Q: What is the target, and where does the binder sit on it?

A: It is an immunity protein 63 domain-containing protein from Lachnospiraceae. A 76-residue helical minibinder lies across several of its strands and the neighbouring loops and helices.

Q: Here is the target: MSESAALFRKGRYVTEKDLDIIINIFKDMKFVAGRKSELDEKDSGWVLSFVNDDWIKRWEGYYYQENGMDDNDHIIIYFYKNARDSFFEYIPSMKQYLPYYLLVDNMLRREKTLLEFLHRYFILFPEDVFWGDYFYTKDDIDKVYAKVPWNENWCYEDPKTF

And the starting binder: HRPLDPPAFLREVRSALDSASREFPGDGALQRLISHVRRQADGAEASGDSQDFAILYLLHDRLLEAVEEAERKRAQ

Predicted structure:
Amino acid sequence: MSESAALFRKGRYVTEKDLDIIINIFKDMKFVAGRKSELDEKDSGWVLSFVNDDWIKRWEGYYYQENGMDDNDHIIIYFYKNARDSFFEYIPSMKQYLPYYLLVDNMLRREKTLLEFLHRYFILFPEDVFWGDYFYTKDDIDKVYAKVPWNENWCYEDPKTF
Amino acid sequence: HRPLDPPAFLREVRSALDSASREFPGDGALQRLISHVRRQADGAEASGDSQDFAILYLLHDRLLEAVEEAERKRAQ
């Protein structure tokens, strides 16, 4: 079972405008972005933490919050600016090798937040492909998102079974 | 409710960062996470903002989890 997951985009790299779009997607999900970090010493990309605003609002000054903390309340996203800094992978639906440009630090126990993000993401970037344990298209994510109750293990299962 | 002591918490976070960086220098994923947590720690220290410390708290927790994962891989 893979802990990391990635997004692949044909012919485009992450820029500051793309970061603003991603930040706004998370804001619509009621997540706030933490401080942006440089990915490497060379200008190769960024790292951001996204944190559930409800958890932040319950933070009273410097008190610890022992109850109500959930792994879904926090997700770390790596943004690769340049193809040279990414590994290439064969994407079956696109029939070509592409570099990933977004890396999810750890999808384990963050499957719900990831699903909410990808649903919104694919509205704006319908041709992109997500790589969990399998490759997932917009259509695959739409099926998972529409199902009630939602499949907690969606990103570890073959999308042909959706 | 237990108040966070910012200087003591920052020392704890930085000690964990230094230890993890030294112990796993070849682990690229962990080194990327370490760099990110260190930037958040530096920012929280400069701002004193409770939101920055809340985010740092979550990142510190993730760092400890990631170190545990790295230790398990090495033991295999």
């Amino acid at each position: 079972m893979s802990e990391s997951a990635a997004l692949f985009r044909k012919g485009r790299y992450v820029t500051e405008k793309d970061l603003d779009i991603i930040i706004n997607i998370f804001k619509d999900m009621k997540f706030v972005a933490g401080r942006k970090s440089e990915l490497d010493e060379k200008d190769s990309g960024w790292v951001l933490s996204f944190v559930n605003d409800d958890w932040i609002k319950r933070w009273e000054g410097y008190y610890y919050q022992e109850n109500g903390m959930d792994d879904n309340d926090h997700i770390i996203i790596y943004f690769y600016k340049n193809a040279r800094d990414s590994f290439f992978e064969y994407i079956p639906s696109m029939k070509q090798y592409l570099p990933y440009y977004l890396l999810v630090d750890n999808m384990l126990r963050r499957e719900k937040t990831l699903l909410e993000f990808l649903h919104r993401y694919f509205i704006l970037f319908p041709e992109d492909v997500f790589w969990g344990d399998y490759f997932y298209t917009k259509d695959d994510i739409d099926k998972v998102y529409a199902k009630v109750p939602w499949n907690e293990n969606w990103c570890y299962e073959d999308p042909k079974t959706f | 409710h237990r108040p966070l002591d910012p200087p003591a918490f920052l020392r704890e976070v930085r000690s964990a960062l230094d230890s993890a960086s030294r112990e796993f220098p070849g682990d690229g994923a962990l080194q990327r996470l370490i760099s990110h947590v260190r930037r958040q720690a530096d920012g929280a220290e400069a701002s004193g903002d409770s939101q920055d410390f809340a985010i740092l708290y979550l990142l510190h927790d993730r760092l400890l989890e990631a170190v545990e994962e790295a230790e398990r891989k090495r033991a295999q």

What evidence do the comparisons rest on?

A: All structures and effects on binding here are computed predictions, not laboratory measurements. Each mutant is built from, and compared with, the incumbent, the best binder so far.

Q: What is the expected effect of F53K?

A: Essentially none. In helix 3, binder Phe53 rests against target Tyr62, while lysine leans on target Trp59 instead. The ring appears dispensable.

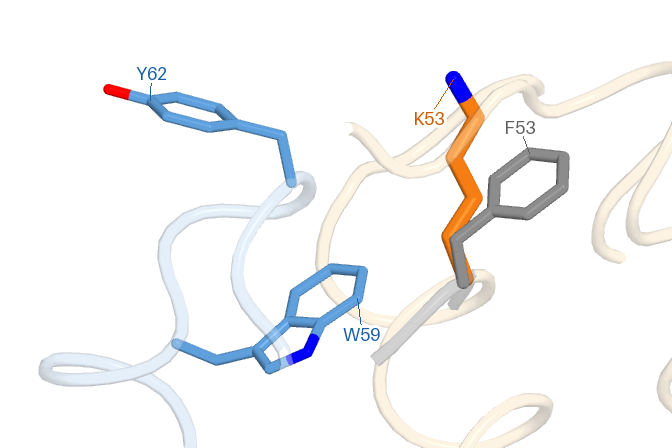
F53K is shown near target Trp59 and Tyr62, with the old side chain gray, the new one orange and target residues blue. Here and below, any dashes link polar atoms that lie close in one sampled model; the text follows the consensus of the predictions, so the two can differ.

Q: Will H36Q let the binder engage more strongly?

A: No, less strongly, by prediction. Binder His36, in helix 2, hydrogen-bonds to target Ser37 and Ser49 and packs against Ser37, Val47 and Leu48. Glutamine keeps only the Val47 contact, which probably explains the decline.

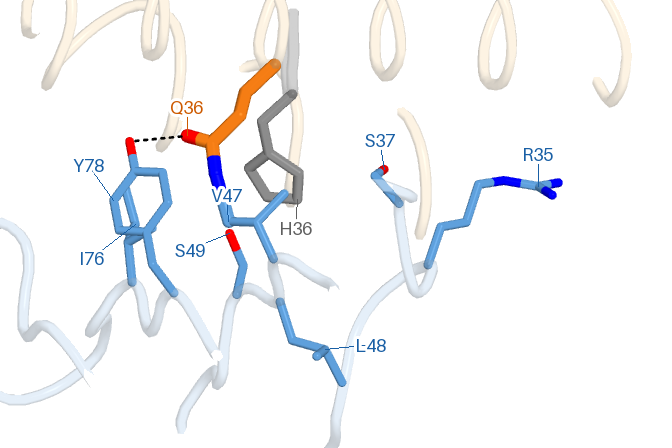
H36Q is shown with target Ser37, Val47, Leu48 and Ser49.

Q: Would H36M give a firmer hold?

A: No, the modelled hold is about as firm. Methionine forfeits the hydrogen bonds but preserves the packing and reaches target Ile76, while binder Ser35 bonds to target Ser37. These gains may compensate.

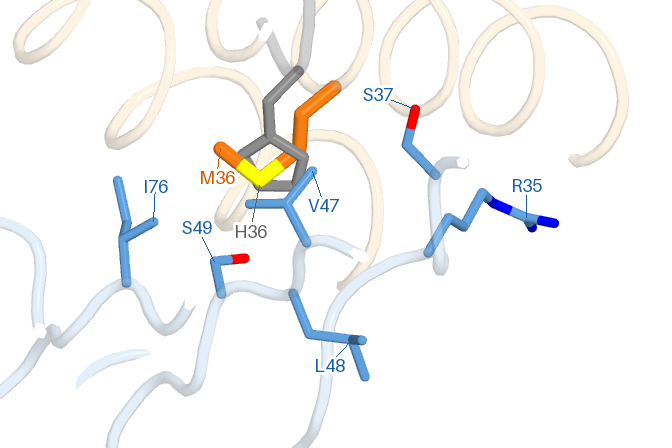
H36M is shown with target Ser37, Val47, Leu48 and Ile76.

Q: Would S50T bind better or worse than the incumbent?

A: Neither, as computed. Binder Ser50, early in helix 3, touches target Gly61 and bonds through its backbone to target Trp59. Threonine simply rests against Trp59, apparently an adequate exchange.

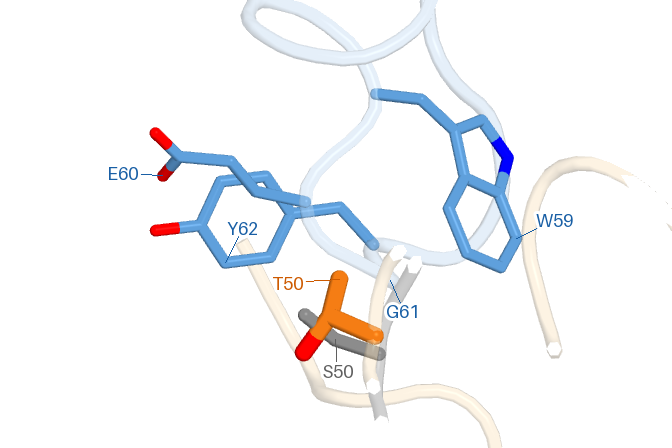
S50T is shown with target Trp59 and Gly61.

Q: How should R62Y rank?

A: Level with the incumbent in predicted binding. Binder Arg62, in helix 3, forms a salt bridge with target Asp105 but lies near positively charged target Arg110. Tyrosine hydrogen-bonds to Asp105 and packs against target His74 and Ile76, plausibly balancing the lost bridge.

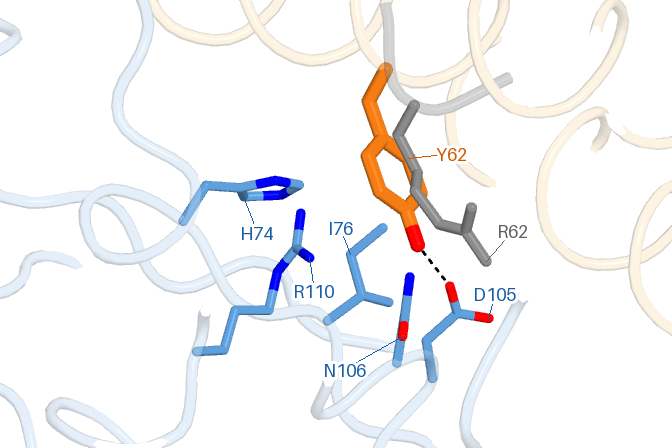
R62Y is shown with target His74, Ile76 and Asp105.

Q: Which way does binding move with L4F/L58F?

A: The prediction stays flat. In the binder's opening loop, Phe4 trades leucine's packing and backbone bond with target Tyr62 for contact with target Trp59 and Tyr64. In helix 3, Phe58 keeps leucine's partners, including target Val51 and Trp55, and adds Asp73.

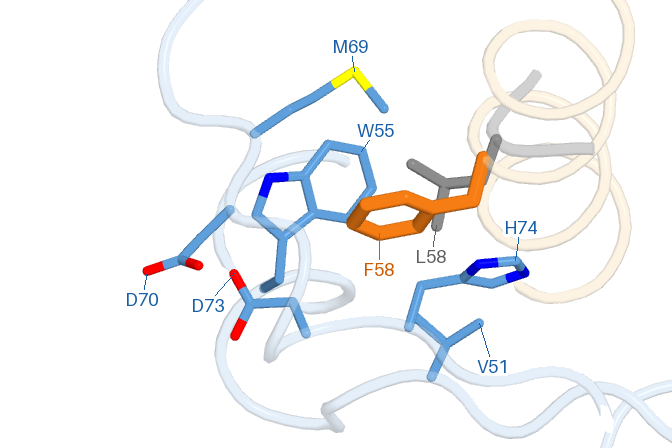
L58F is shown with target Val51, Trp55 and Asp73.

Q: What should we expect from L59H?

A: No appreciable change in predicted binding. Binder Leu59, in helix 3, lies against target His74 and Ile76. Histidine leaves Ile76 and bonds to target Ser49, but binder His36 loses its own bond to that serine, so the changes may cancel.

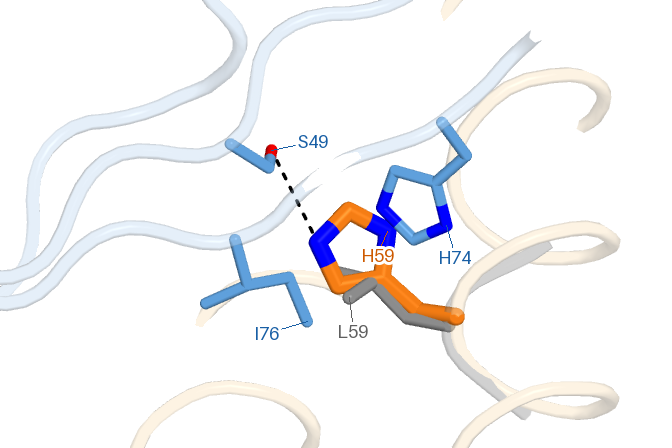
L59H is shown with target Ser49, His74 and Ile76.

Q: Will S50E strengthen engagement?

A: No, it is predicted to stay similar. Like threonine, glutamate replaces serine's contacts with packing against target Trp59, suggesting a tolerant position.

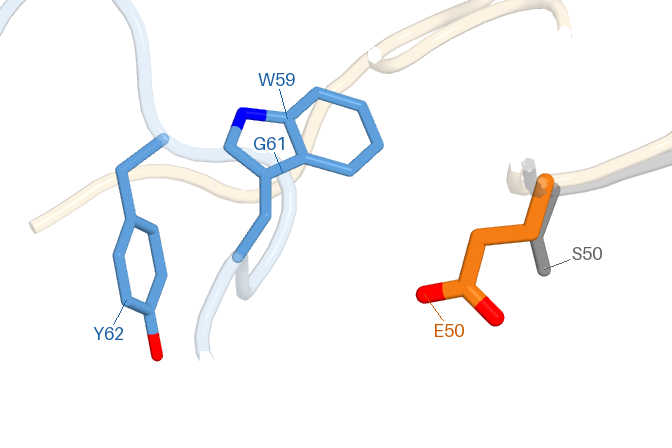
S50E is shown with target Trp59 and Gly61.

Q: With H1W/D52G, would the binder hold on more firmly?

A: No, less firmly in the model. Binder His1 has no steady partner, whereas Trp1 nestles against target Trp59, Tyr64 and Met69. However, Gly52 removes helix 3's salt bridge to target Arg35, and binder Ala54 and Tyr57 lose contact with Trp59. The losses seem to dominate, though neither replacement is isolated.

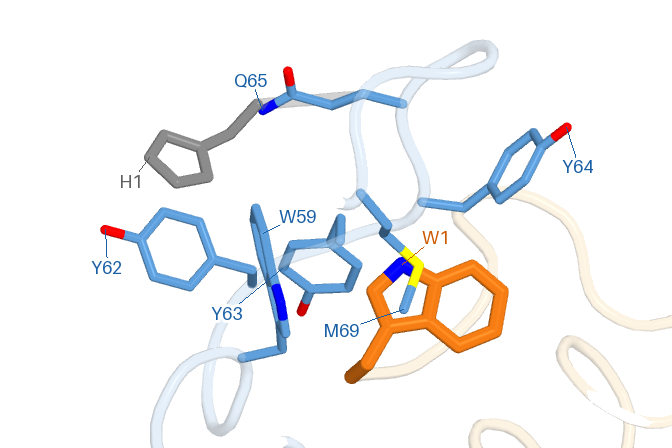
H1W is shown near target Trp59, Tyr64 and Met69, with the old binder laid onto the new pose.

Q: Would R2A bind better or worse?

A: About the same, by prediction. At this loop position, both arginine and alanine only graze target Tyr62, Tyr63 and Tyr64, so there is probably little to lose.

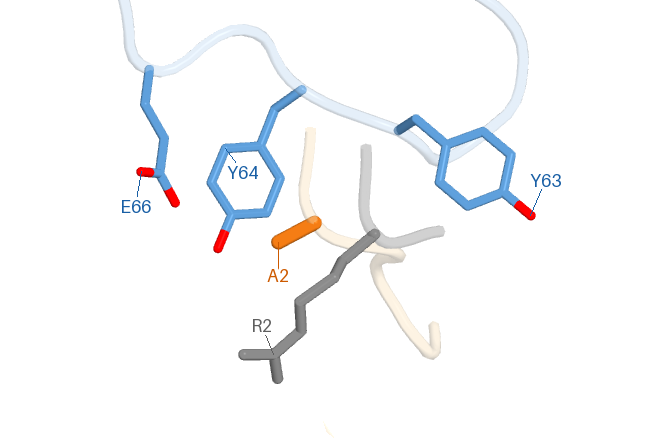
R2A is shown with target Tyr63 and Tyr64.

Q: Where does R2F/A54Y rank?

A: Below the incumbent in computed binding. Binder Phe2 merely brushes target Trp59. In helix 3, Tyr54 keeps alanine's contacts with target Trp55 and Trp59 and adds Ile56, which binder Gln51 stops touching. Crowding by tyrosine is possible, but either replacement could be responsible.

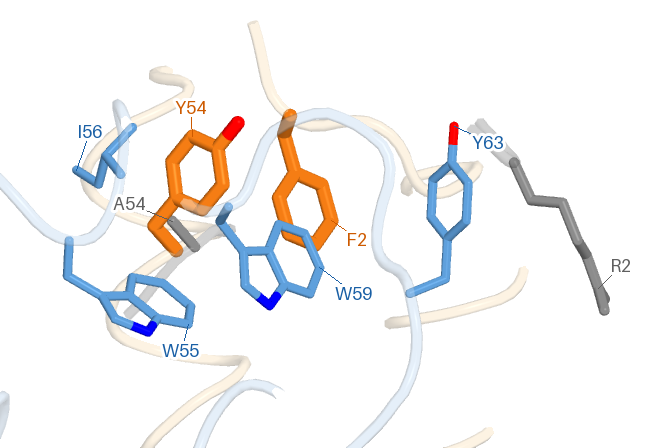
R2F/A54Y is shown with target Trp55, Ile56 and Trp59.

Q: In which direction does P6L/H36N take binding?

A: Sharply downward, as modelled. In helix 1, binder Pro6 rests on target Tyr62, while leucine finds no steady partner. Binder Asn36 retains target Val47 and the Ser49 bond but loses Ser37 and Leu48. That resembles glutamine's reduced packing, though losing proline may also matter.

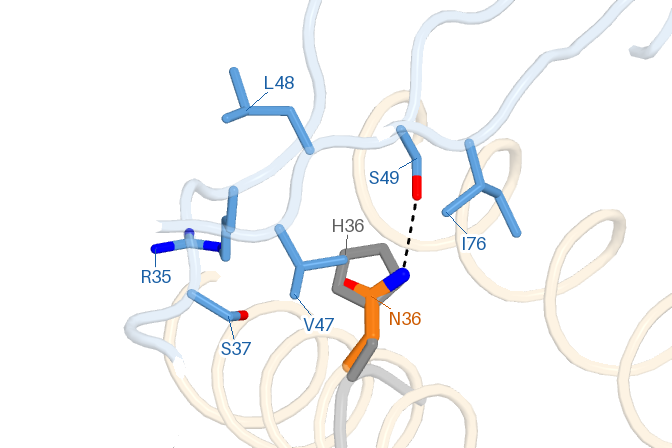
H36N is shown with target Ser37, Val47, Leu48 and Ser49.

Q: What is the expected effect of L4F/V37I?

A: It is expected to enhance binding, and this mutant becomes the incumbent. Binder Phe4 gives up the backbone bond to target Tyr62 but spreads across target Trp59, Gly61 and Tyr62, a surface suited to an aromatic ring. Binder position 37, in helix 2, has no steady target contact before or after. Since L4F/L58F is level, phenylalanine cannot take sole credit.

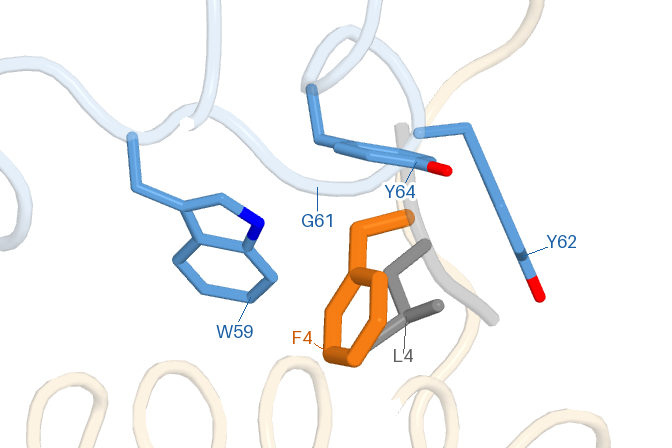
L4F is shown with target Trp59, Gly61 and Tyr62.

Q: Will R2V make the binder engage more strongly?

A: No, about as strongly, by prediction. Valine settles against target Tyr63, which arginine only skims, but that seems to add little.

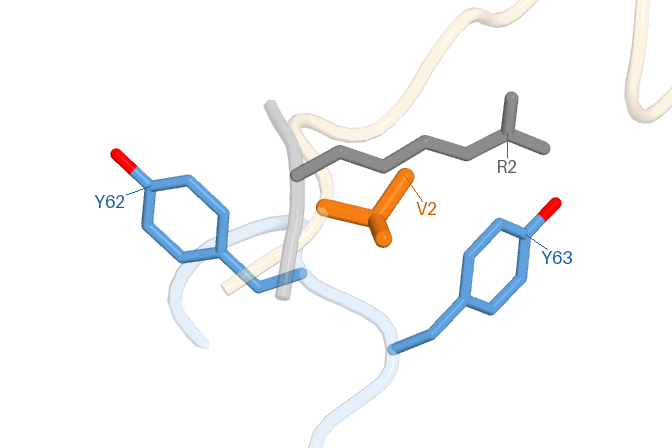
R2V is shown with target Tyr62 and Tyr63.

Q: Would F4W/R62A hold the target more firmly?

A: No, the predicted hold is far weaker. Binder Trp4 keeps target Trp59 and Gly61 but loses Tyr62. Binder Ala62 hardly reaches the target, giving up arginine's salt bridge to target Asp105, hydrogen bond to Ser2 and packing on Asn106. Tyrosine's tolerance there suggests that reach matters, but these two replacements are not separated.

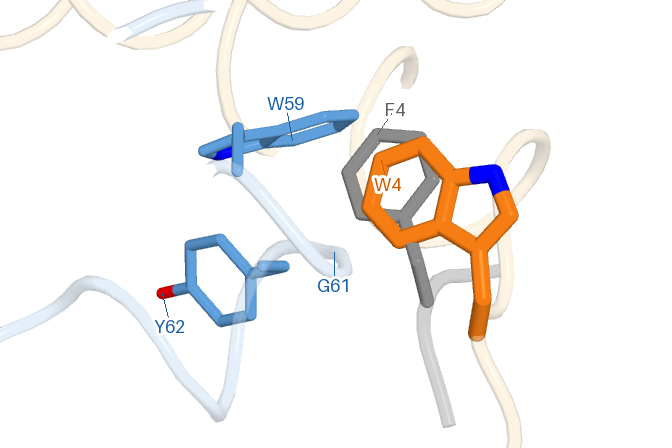
F4W is shown with target Trp59, Gly61 and Tyr62.

Q: Is D52E better or worse than the incumbent?

A: Worse in predicted binding. Both acids pack against target Arg35 and form a salt bridge with it, so the direct contacts do not explain this. Binder Gln40 loses its bond to target Ser37, hinting that the longer side chain shifts the fit.

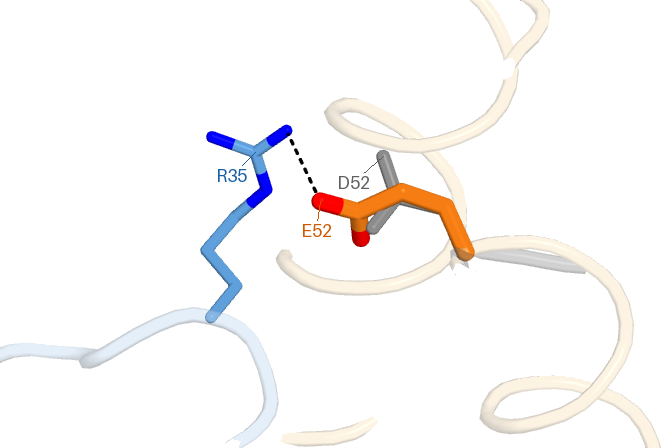
D52E is shown with target Arg35.

Q: How should R39Q be ranked?

A: Above the incumbent in modelled binding, so it is carried forward. In helix 2, glutamine keeps arginine's packing against target Ser37 and adds a hydrogen bond to the backbone of target Glu38. The shorter, neutral amide may suit this loop better.

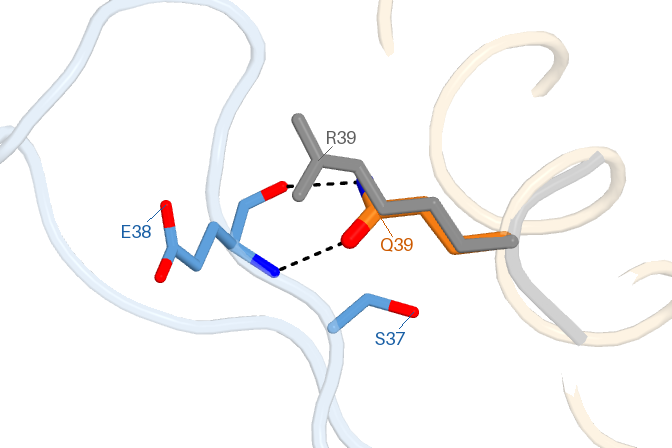
R39Q is shown with target Ser37 and Glu38.

Q: Where does binding go with A29S?

A: Nowhere, according to the prediction. Alanine and serine at this helix 2 position both scarcely reach target Tyr78.

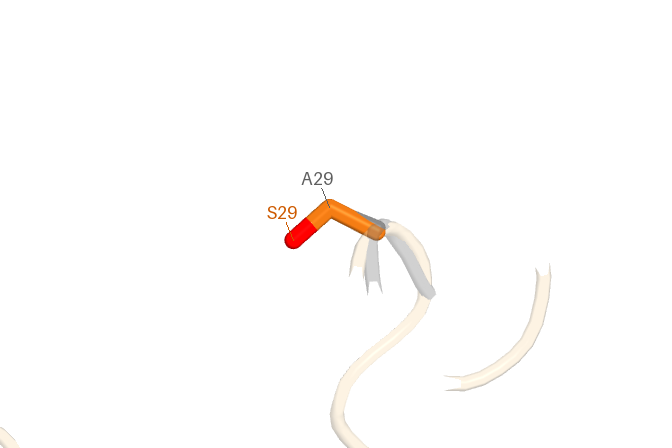
A29S is shown with no target residue close enough to draw.

Q: What effect is expected from L59D?

A: Enhanced binding is expected, making this mutant the incumbent. Aspartate exchanges leucine's packing on target His74 and Ile76 for hydrogen bonds to target Ser49 and His74. Binder His36 keeps its own Ser49 bond, unlike with L59H, and binder Ala54 gains a backbone bond to target Trp55. A compact acceptor apparently suits these polar partners.

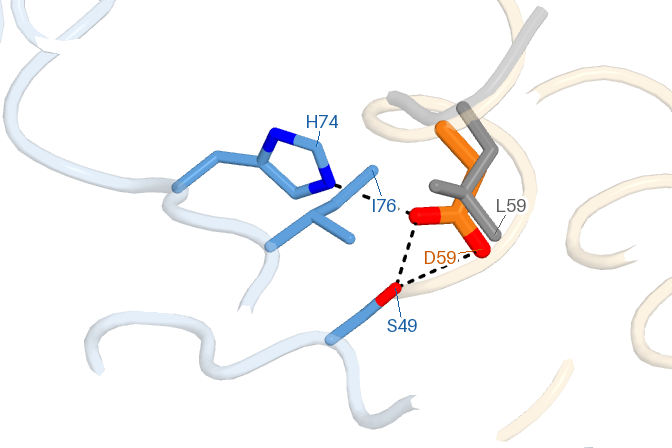
L59D is shown with target Ser49, His74 and Ile76.

Q: Which design is best overall?

A: The one carrying L4F/V37I/R39Q/L59D, predicted to bind far better than the start, with a confidently modelled interface: HRPFDPPAFLREVRSALDSASREFPGDGALQRLISHIRQQADGAEASGDSQDFAILYLDHDRLLEAVEEAERKRAQ

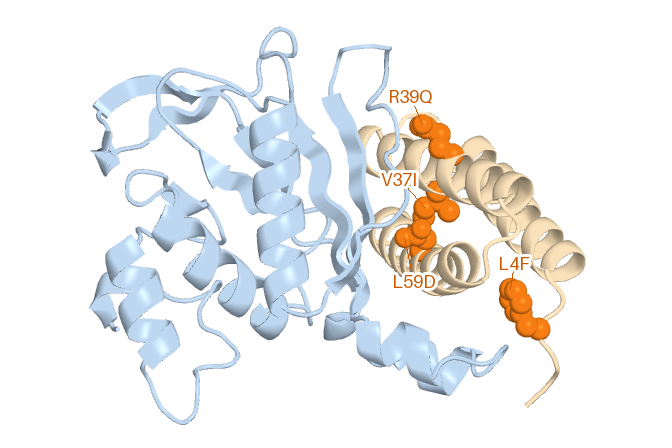
The final complex is shown with the target pale blue, the binder pale orange and side chains differing from the start as orange spheres.

Q: What does this target want from a binder?

A: In helix 2, the predictions favor broad packing at binder position 36, from histidine or methionine, and Gln39 bonding to the target's backbone. They also favor binder Phe4 against target Trp59, together with binder Ile37.

In helix 3, they favor Asp52 facing target Arg35, Asp59 joining target Ser49 and His74, and arginine or tyrosine at position 62 reaching target Asp105. Binder Ala54, Ile55, Tyr57 and Leu58 cover the hydrophobic surface around target Val51, Trp55 and Trp59.

They disfavor glutamine at binder position 36 and glutamate at 52. The pairs H1W/D52G, R2F/A54Y and especially P6L/H36N and F4W/R62A are also predicted to weaken binding, though each replacement's share is unresolved.